# Fitting a nanobody to a TetR-type protein from Vibrio

A glutamate projects from a helix of the target, an HTH tetR-type domain-containing protein from Vibrio, and the starting nanobody sits over it. Every structure and outcome here is computed, and none has been checked at the bench.

Target sequence: MARITQQQKEENKANYNALIVKIFLAEGWSSVTYDRLAKETGLRKSTLQGYYPSNSDFAVALKGKIFPIIAATLDFSSKDTFIQSWERGLSQTEFSMVIRMFIANAAMKESHPQTKAGVTKLIELVAHKLPEENALQLIDSVMGTSVIKLLFAD

Starting nanobody: QVQLQESGGGLVQAGGSLRLSCAASGNISSILLTGWYRQAPGKEREFVASIGITGLIFYADSVKGRFTISRDNAKNTVYLQMNSLKPEDTAVYYCAVKSFSFSGSLSLKTYWGQGTQVTVSS

The predicted pose of the binder on its target:
Amino acid sequence: MARITQQQKEENKANYNALIVKIFLAEGWSSVTYDRLAKETGLRKSTLQGYYPSNSDFAVALKGKIFPIIAATLDFSSKDTFIQSWERGLSQTEFSMVIRMFIANAAMKESHPQTKAGVTKLIELVAHKLPEENALQLIDSVMGTSVIKLLFAD
Amino acid sequence: QVQLQESGGGLVQAGGSLRLSCAASGNISSILLTGWYRQAPGKEREFVASIGITGLIFYADSVKGRFTISRDNAKNTVYLQMNSLKPEDTAVYYCAVKSFSFSGSLSLKTYWGQGTQVTVSS
Repeated sequence: MARITQQQKEENKANYNALIVKIFLAEGWSSVTYDRLAKETGLRKSTLQGYYPSNSDFAVALKGKIFPIIAATLDFSSKDTFIQSWERGLSQTEFSMVIRMFIANAAMKESHPQTKAGVTKLIELVAHKLPEENALQLIDSVMGTSVIKLLFAD
Repeated sequence: QVQLQESGGGLVQAGGSLRLSCAASGNISSILLTGWYRQAPGKEREFVASIGITGLIFYADSVKGRFTISRDNAKNTVYLQMNSLKPEDTAVYYCAVKSFSFSGSLSLKTYWGQGTQVTVSS
């Protein structure tokens, strides 16, 4: 077998990261497993463990991927359009999966750095785009609505 | 809980450059974003630029391409590099930070510097 280059290894990891993000956004975090990745890639689990030594290493695949989904979903024209777009977003698969992840991560003893960064960027964006509003209070409000709506969804 | 020290203002010819500095001290670990604002005589204070803790940067349209905001984390200082200055850039420039406050409920508070005069002569 030909030995892969360092560039090929980096390209492979980027492709696997993209697959992890796709599975997560479509099906949720519980679907991101070694077994599922082995099935989709045709790789052995031992080969995947060379890229992701533990389950927690899958979360690194989310770096830089979450905020664009949030920003593309939300309408920052006014307080009202922001709230409306957030609530509509909860009915969209990708946005709802991201919000579910924020909520679940906040319930953990230690939050994941990518989740903290995503929430922080959202607060910064709201503070900039809606300068007459209390950005933190507004985020508190829509997150509380999200918990209730997602809990009673279905 | 956050103190801001602005510096770098002054008089400059049109087309010239200045670099403003905003050094933060106190409870700096809670700072979310730092911004520059300006107020010309008889006008309302207007947004110029901001940089957030995550690196998210915004500029007012009137300064895009001419001004650059940056941060030196080791010095807890935010800079505004102002190039291609015009007489209409003449104003008092204020540094402001938004930071988390844990007094009572969690909130965001804004702290303002004292301002530094920038004068651009024709």

Residues are numbered sequentially along each chain, without an antibody numbering scheme. The glutamate is the target's Glu124, which hydrogen bonds with Ile53 and Thr54 in the binder's CDR2 loop. The binder's Leu32, Phe47 and Phe58 rest on the same helix, while its CDR3 loop gathers around the target's Leu136. Each trial mutates the binder and is compared with the reference, the best design up to that point.

## CDR2 and the target's Glu124 helix

What does F58S do in CDR2? The variant is predicted to bind more weakly. The binder's Phe58 lays its ring against the target's Leu125 and His128, a surface that a small, polar serine probably cannot cover. The variant has no reliable placement on the target, so this explanation is an inference.

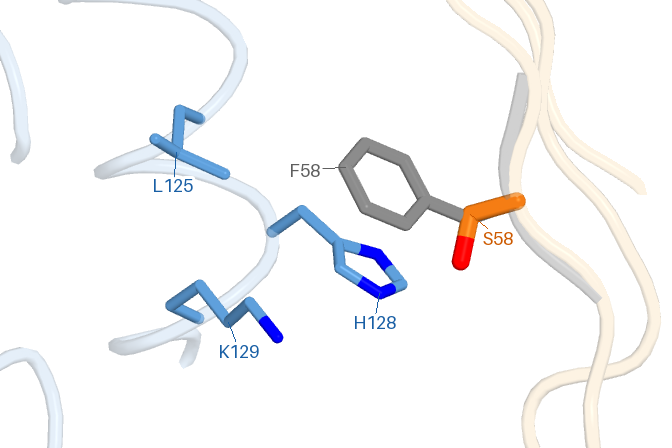
F58S laid onto the reference pose, with the old side chain gray, the new one orange and the target's Leu125, His128 and Lys129 blue. Dashes in these pictures mark polar contacts in a single prediction; only those that persist from model to model count as bonds in the text.

How does G52H/L108I fare? Predicted binding is far weaker. Gly52 in CDR2 lies just within reach of the target's Glu124, and Leu108 in CDR3 leans on the target's Leu136. Histidine adds bulk and isoleucine moves a branch closer to the backbone. Either could spoil the fit, but the new contacts are uncertain.

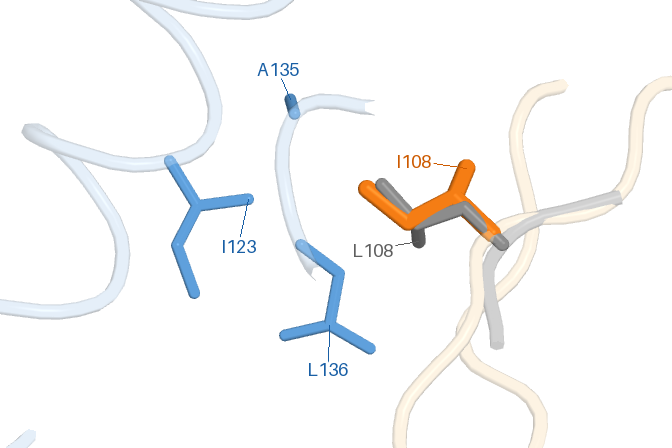
L108I laid onto the reference pose, beside the target's Ile123, Ala135 and Leu136.

What follows from G52F/T54L, both in CDR2? This design is also expected to bind far more weakly. The binder's Thr54 nestles against the target's Thr120, Lys121 and Glu124, hydrogen bonding to the glutamate through both backbone and hydroxyl. Leucine lacks that hydroxyl, and phenylalanine at 52 may crowd the loop. No dependable structure emerges, and the two effects cannot be separated.

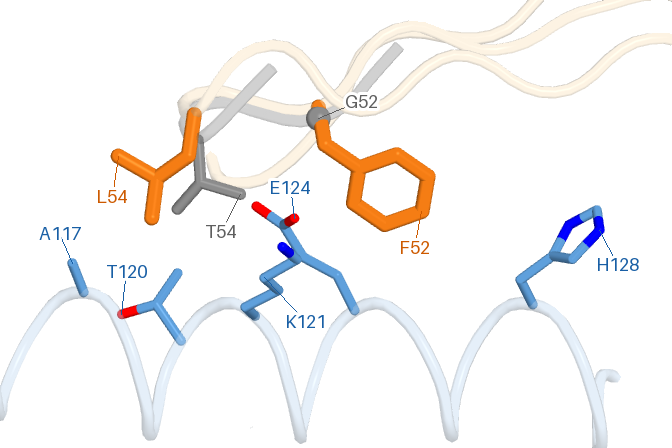
G52F/T54L with the target's Thr120, Lys121, Glu124 and His128.

And I53Y on its own? The nanobody is predicted to bind more weakly. Its Ile53 reaches the target's Glu124 through a backbone hydrogen bond, which tyrosine could in principle keep. The large ring may shift the loop, although the modelled complex is too uncertain to show this.

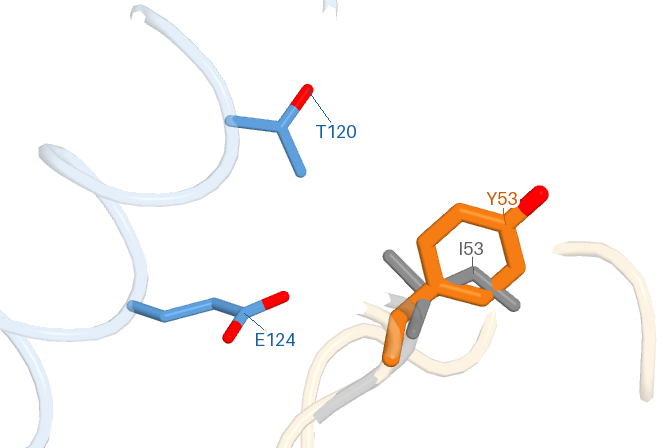
I53Y near the target's Thr120 and Glu124.

Does G52H/K98V change the picture? Computed binding is far weaker, with no trustworthy pose. Lys98 in CDR3 only grazes the target's Ala127, as Gly52 does Glu124, so little direct contact is at stake. Bulk at position 52 is a recurring suspect, but valine could also disturb CDR3. The starting design remains the reference.

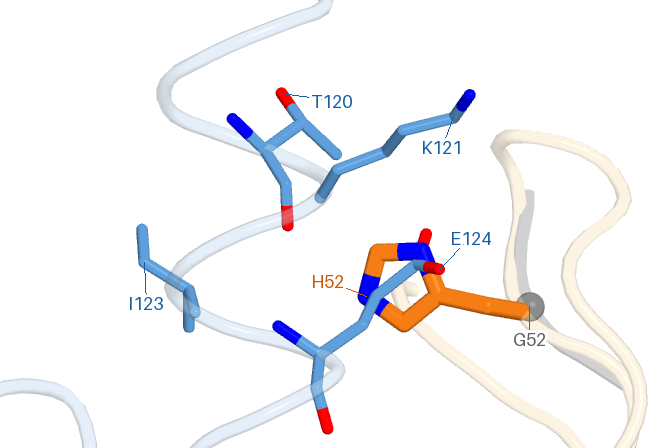
G52H laid onto the reference pose, among the target's Thr120, Lys121, Ile123 and Glu124.

## CDR3 and the edges of the CDR2 patch

What comes of L56F/F100K? Predicted binding is about the same, and neither mutation is kept. In CDR2, Leu56 only brushes the helix, whereas Phe56 settles against the target's Phe67 and Leu125. In CDR3, Lys100 gives up most of Phe100's contact with the target's Leu136, while Leu108 gains a backbone hydrogen bond to the target's Asn134. Gains and losses may cancel.

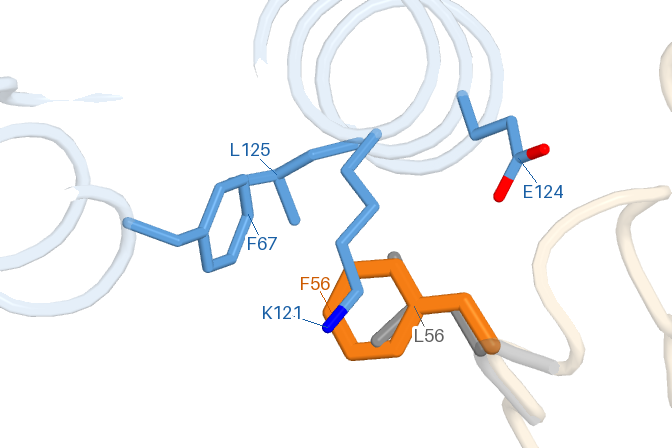
L56F with the target's Phe67, Lys121, Glu124 and Leu125.

How about F100Y/S105R, both in CDR3? This variant is predicted to bind more tightly and becomes the reference. Tyr100 keeps an aromatic ring on the target's Leu136. Where Ser105 has no lasting contact, Arg105 just reaches the target's Gln137 and Asp140. A positive charge near that aspartate plausibly helps, though the gain belongs to the pair of mutations.

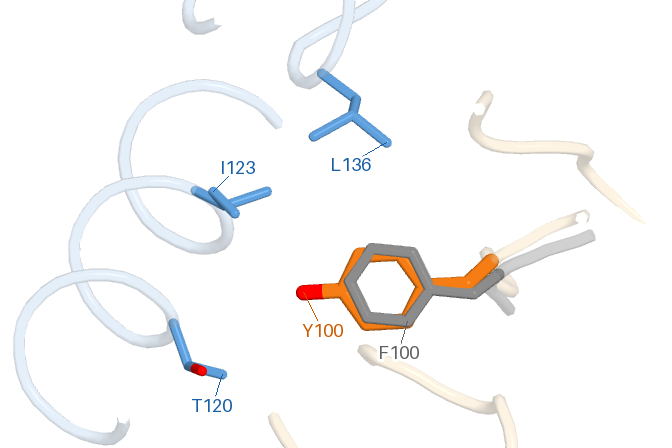
F100Y beside the target's Thr120, Ile123 and Leu136.

What does S101D do in the same loop? Modelled binding tightens again, and the mutation is carried forward. Neither serine nor aspartate holds a steady contact with the target, so direct contacts do not explain the result. The binder's Leu106 does gain a backbone hydrogen bond to the target's Gln137, which suggests an effect on the loop's shape.

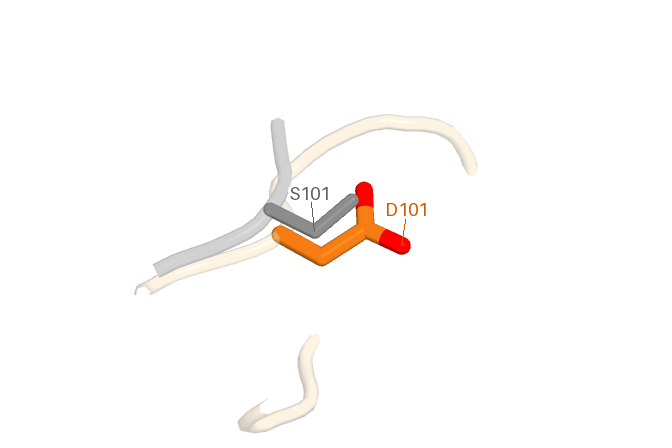
S101D, with no target residue close enough to be drawn.

Back in CDR2, does I53S make a difference? Predicted affinity is essentially unchanged, so Ile53 stays. Serine preserves the backbone hydrogen bond to the target's Glu124 and adds another through its hydroxyl. Polar groups must shed water to pair with each other, which may be why the extra bond brings no net benefit.

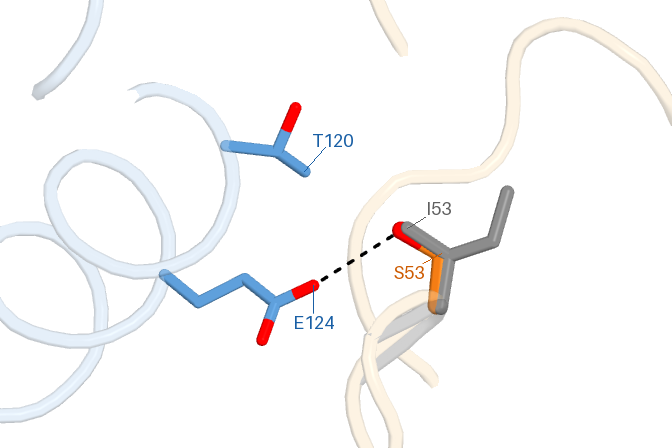
I53S near the target's Thr120 and Glu124.

## The binder's leucines and their neighbours

What happens with L32I/L108W, in CDR1 and CDR3? The design is predicted to bind far more weakly. Leu32 covers the target's Ile123 and Glu124, but Ile32 keeps only the glutamate. Trp108 spreads onto the target's Ile123 and Ala127, yet loses Leu108's backbone hydrogen bond to Asn134. The binder's Arg105 and Leu106 also lose their hold on the target's Gln137. The large ring may displace CDR3 even as it touches more surface, though either mutation could be responsible.

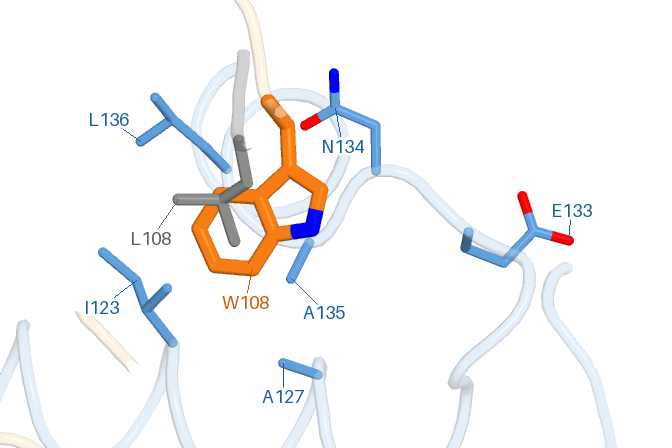
L108W among the target's Ile123, Ala127, Asn134, Ala135 and Leu136.

How does L56Y fare alone? Expected binding is far weaker. In the current reference, the binder's Leu56 sits against the target's Lys121, Glu124 and Leu125. Tyrosine keeps Lys121 and reaches Phe67 but leaves the other two. Over in CDR3, Leu106 loses its bond to the target's Gln137 and Leu108 comes off Ala135, suggesting that a local misfit shifts the whole nanobody.

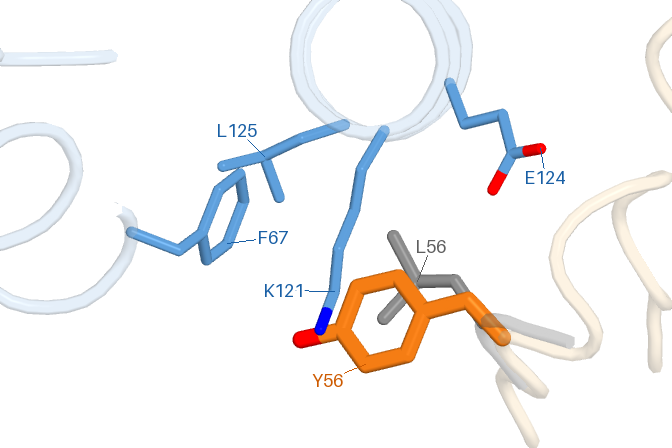
L56Y with the target's Phe67, Lys121, Glu124 and Leu125.

What about R105Q in CDR3? Computed binding holds about level, and the reference keeps its arginine. Arg105 lies against the target's Gln137, which the shorter, neutral glutamine only skims. In this version of the loop, the positive charge appears to contribute little.

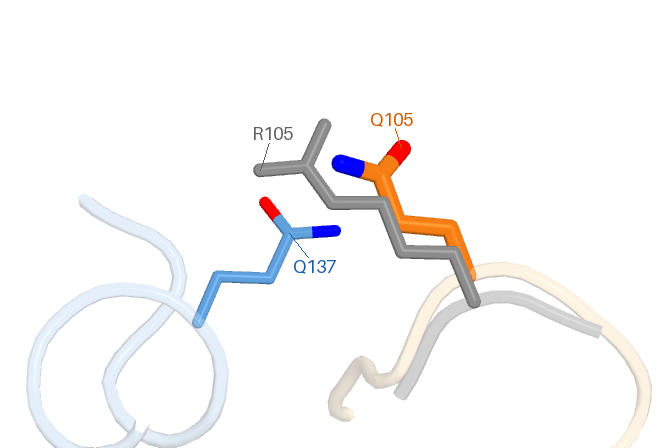
R105Q beside the target's Gln137.

What does G52S do by itself in CDR2? The variant is predicted to bind far more weakly and cannot be placed with confidence. Gly52 makes only glancing contact with the target's Glu124, yet even a small side chain is costly here. There may be no room for one, or the loop may need a backbone shape that glycine adopts most easily. Either reading fits the histidine and phenylalanine variants too.

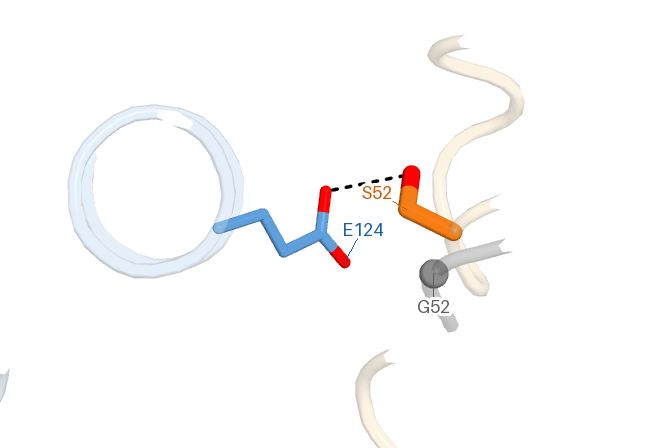
G52S next to the target's Glu124.

Where does L56F/L108P lead? It leads to weaker predicted binding. Phe56 gains the target's Phe67 and retains Lys121 and Leu125, but leaves Glu124. Pro108 touches the target's Asn134 without the former backbone hydrogen bond and loses Ala135 and Leu136. The binder's Tyr100 and Phe102 pick up those two residues, while Arg105 and Leu106 lose their contacts. Proline's constrained backbone may drive this rearrangement, but the trial does not isolate it.

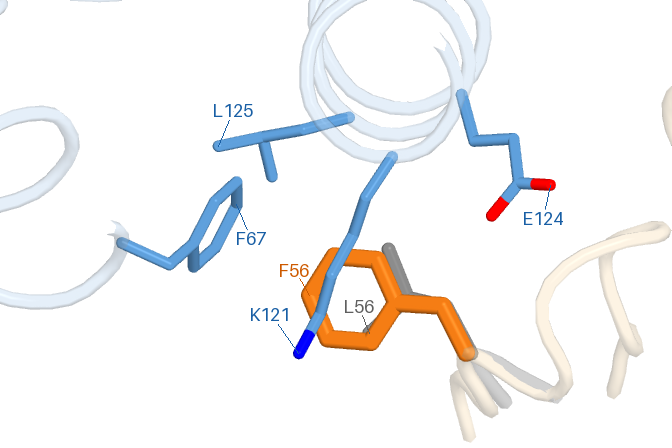
L56F among the target's Phe67, Lys121, Glu124 and Leu125.

And S50Y/G52H, both in CDR2? Modelled binding is far weaker, and the pose is unresolved. The small original residues lie at the edge of contact, Ser50 with the target's His128 and Gly52 with Glu124. Losing the glycine could account for the whole drop, so little can be concluded about tyrosine at 50.

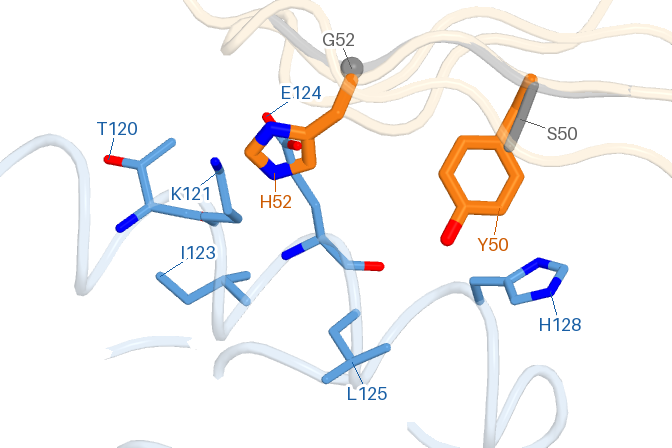
S50Y/G52H laid onto the reference pose, with target residues including Glu124, Leu125 and His128.

## CDR3 along the target's Leu136 and Gln137

What is the effect of L106P? The nanobody is predicted to bind more tightly, and this becomes the reference. Proline keeps leucine's contact with the target's Leu136 but gives up the backbone hydrogen bond to Gln137. The neighbouring Arg105 now hydrogen bonds to the backbone of the target's Gln137 and forms a salt bridge with Asp140. Proline may stiffen the loop in a shape that presents the arginine well.

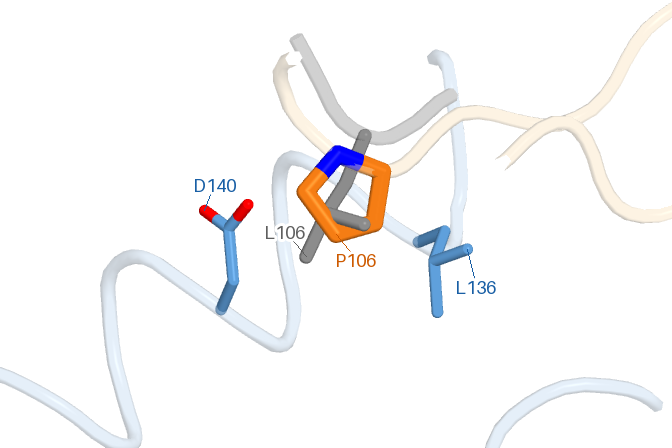
L106P beside the target's Leu136 and Asp140.

How does R105N/L108Q compare? Its predicted binding is far weaker. Asn105 keeps none of arginine's contacts with the target's Gln137 and Asp140. Gln108 leaves the target's Leu136 and hydrogen bonds to the backbone of Glu133 and Ala135 instead. The binder's Lys98 and Phe102 find new contacts, while Ser107 loses its own. The missing salt bridge and the missing nonpolar side chain could both matter, and neither mutation is kept.

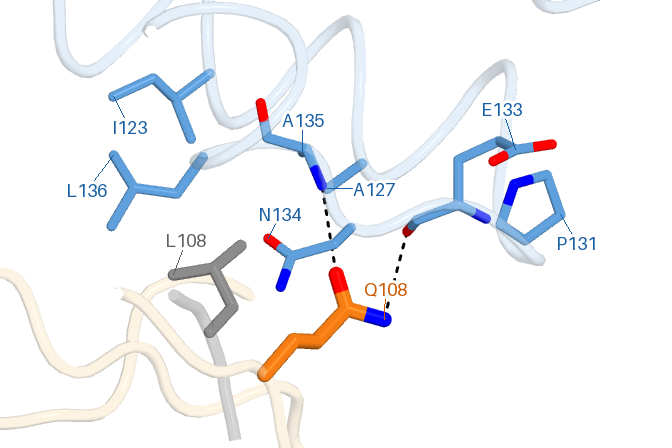
L108Q among the target's Glu133, Asn134, Ala135 and Leu136.

## The whole interface

The best design overall is F100Y/S101D/S105R/L106P, with all its mutations in CDR3. It is predicted to bind far more tightly than the starting nanobody, and its interface is modelled with confidence.

Final nanobody: QVQLQESGGGLVQAGGSLRLSCAASGNISSILLTGWYRQAPGKEREFVASIGITGLIFYADSVKGRFTISRDNAKNTVYLQMNSLKPEDTAVYYCAVKSYDFSGRPSLKTYWGQGTQVTVSS

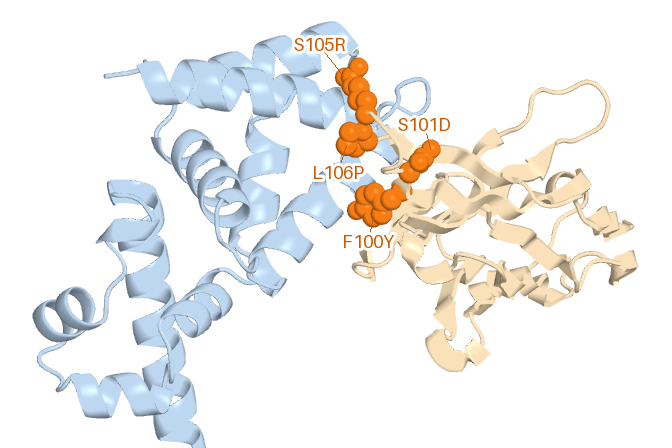
The final complex, with the target pale blue, the binder pale orange and the side chains that differ from the start as orange spheres.

Along the target's Glu124 helix, the predictions favor a close fit: glycine at binder position 52, with the backbone of 53 and the backbone and hydroxyl of Thr54 bonding to the glutamate. Position 53 accepts isoleucine or serine. Around this polar centre, the binder's Leu32 and Leu56 supply nonpolar contact, and the rings of Phe58 and the untested Phe47 cover the target's His128.

Around the target's Leu136, the predictions favor a CDR3 with an aromatic ring at 100, proline at 106 and leucine at 108. Aspartate at 101 seems to help indirectly. Arginine at 105 reaches the target's Gln137 and Asp140, although glutamine does about as well before the proline is present.

The clearest things to avoid are a side chain at 52, tyrosine at 53 or 56, and serine at 58. Replacing Leu108 also calls for caution, since every such variant is predicted to bind more weakly, though each carries a second mutation.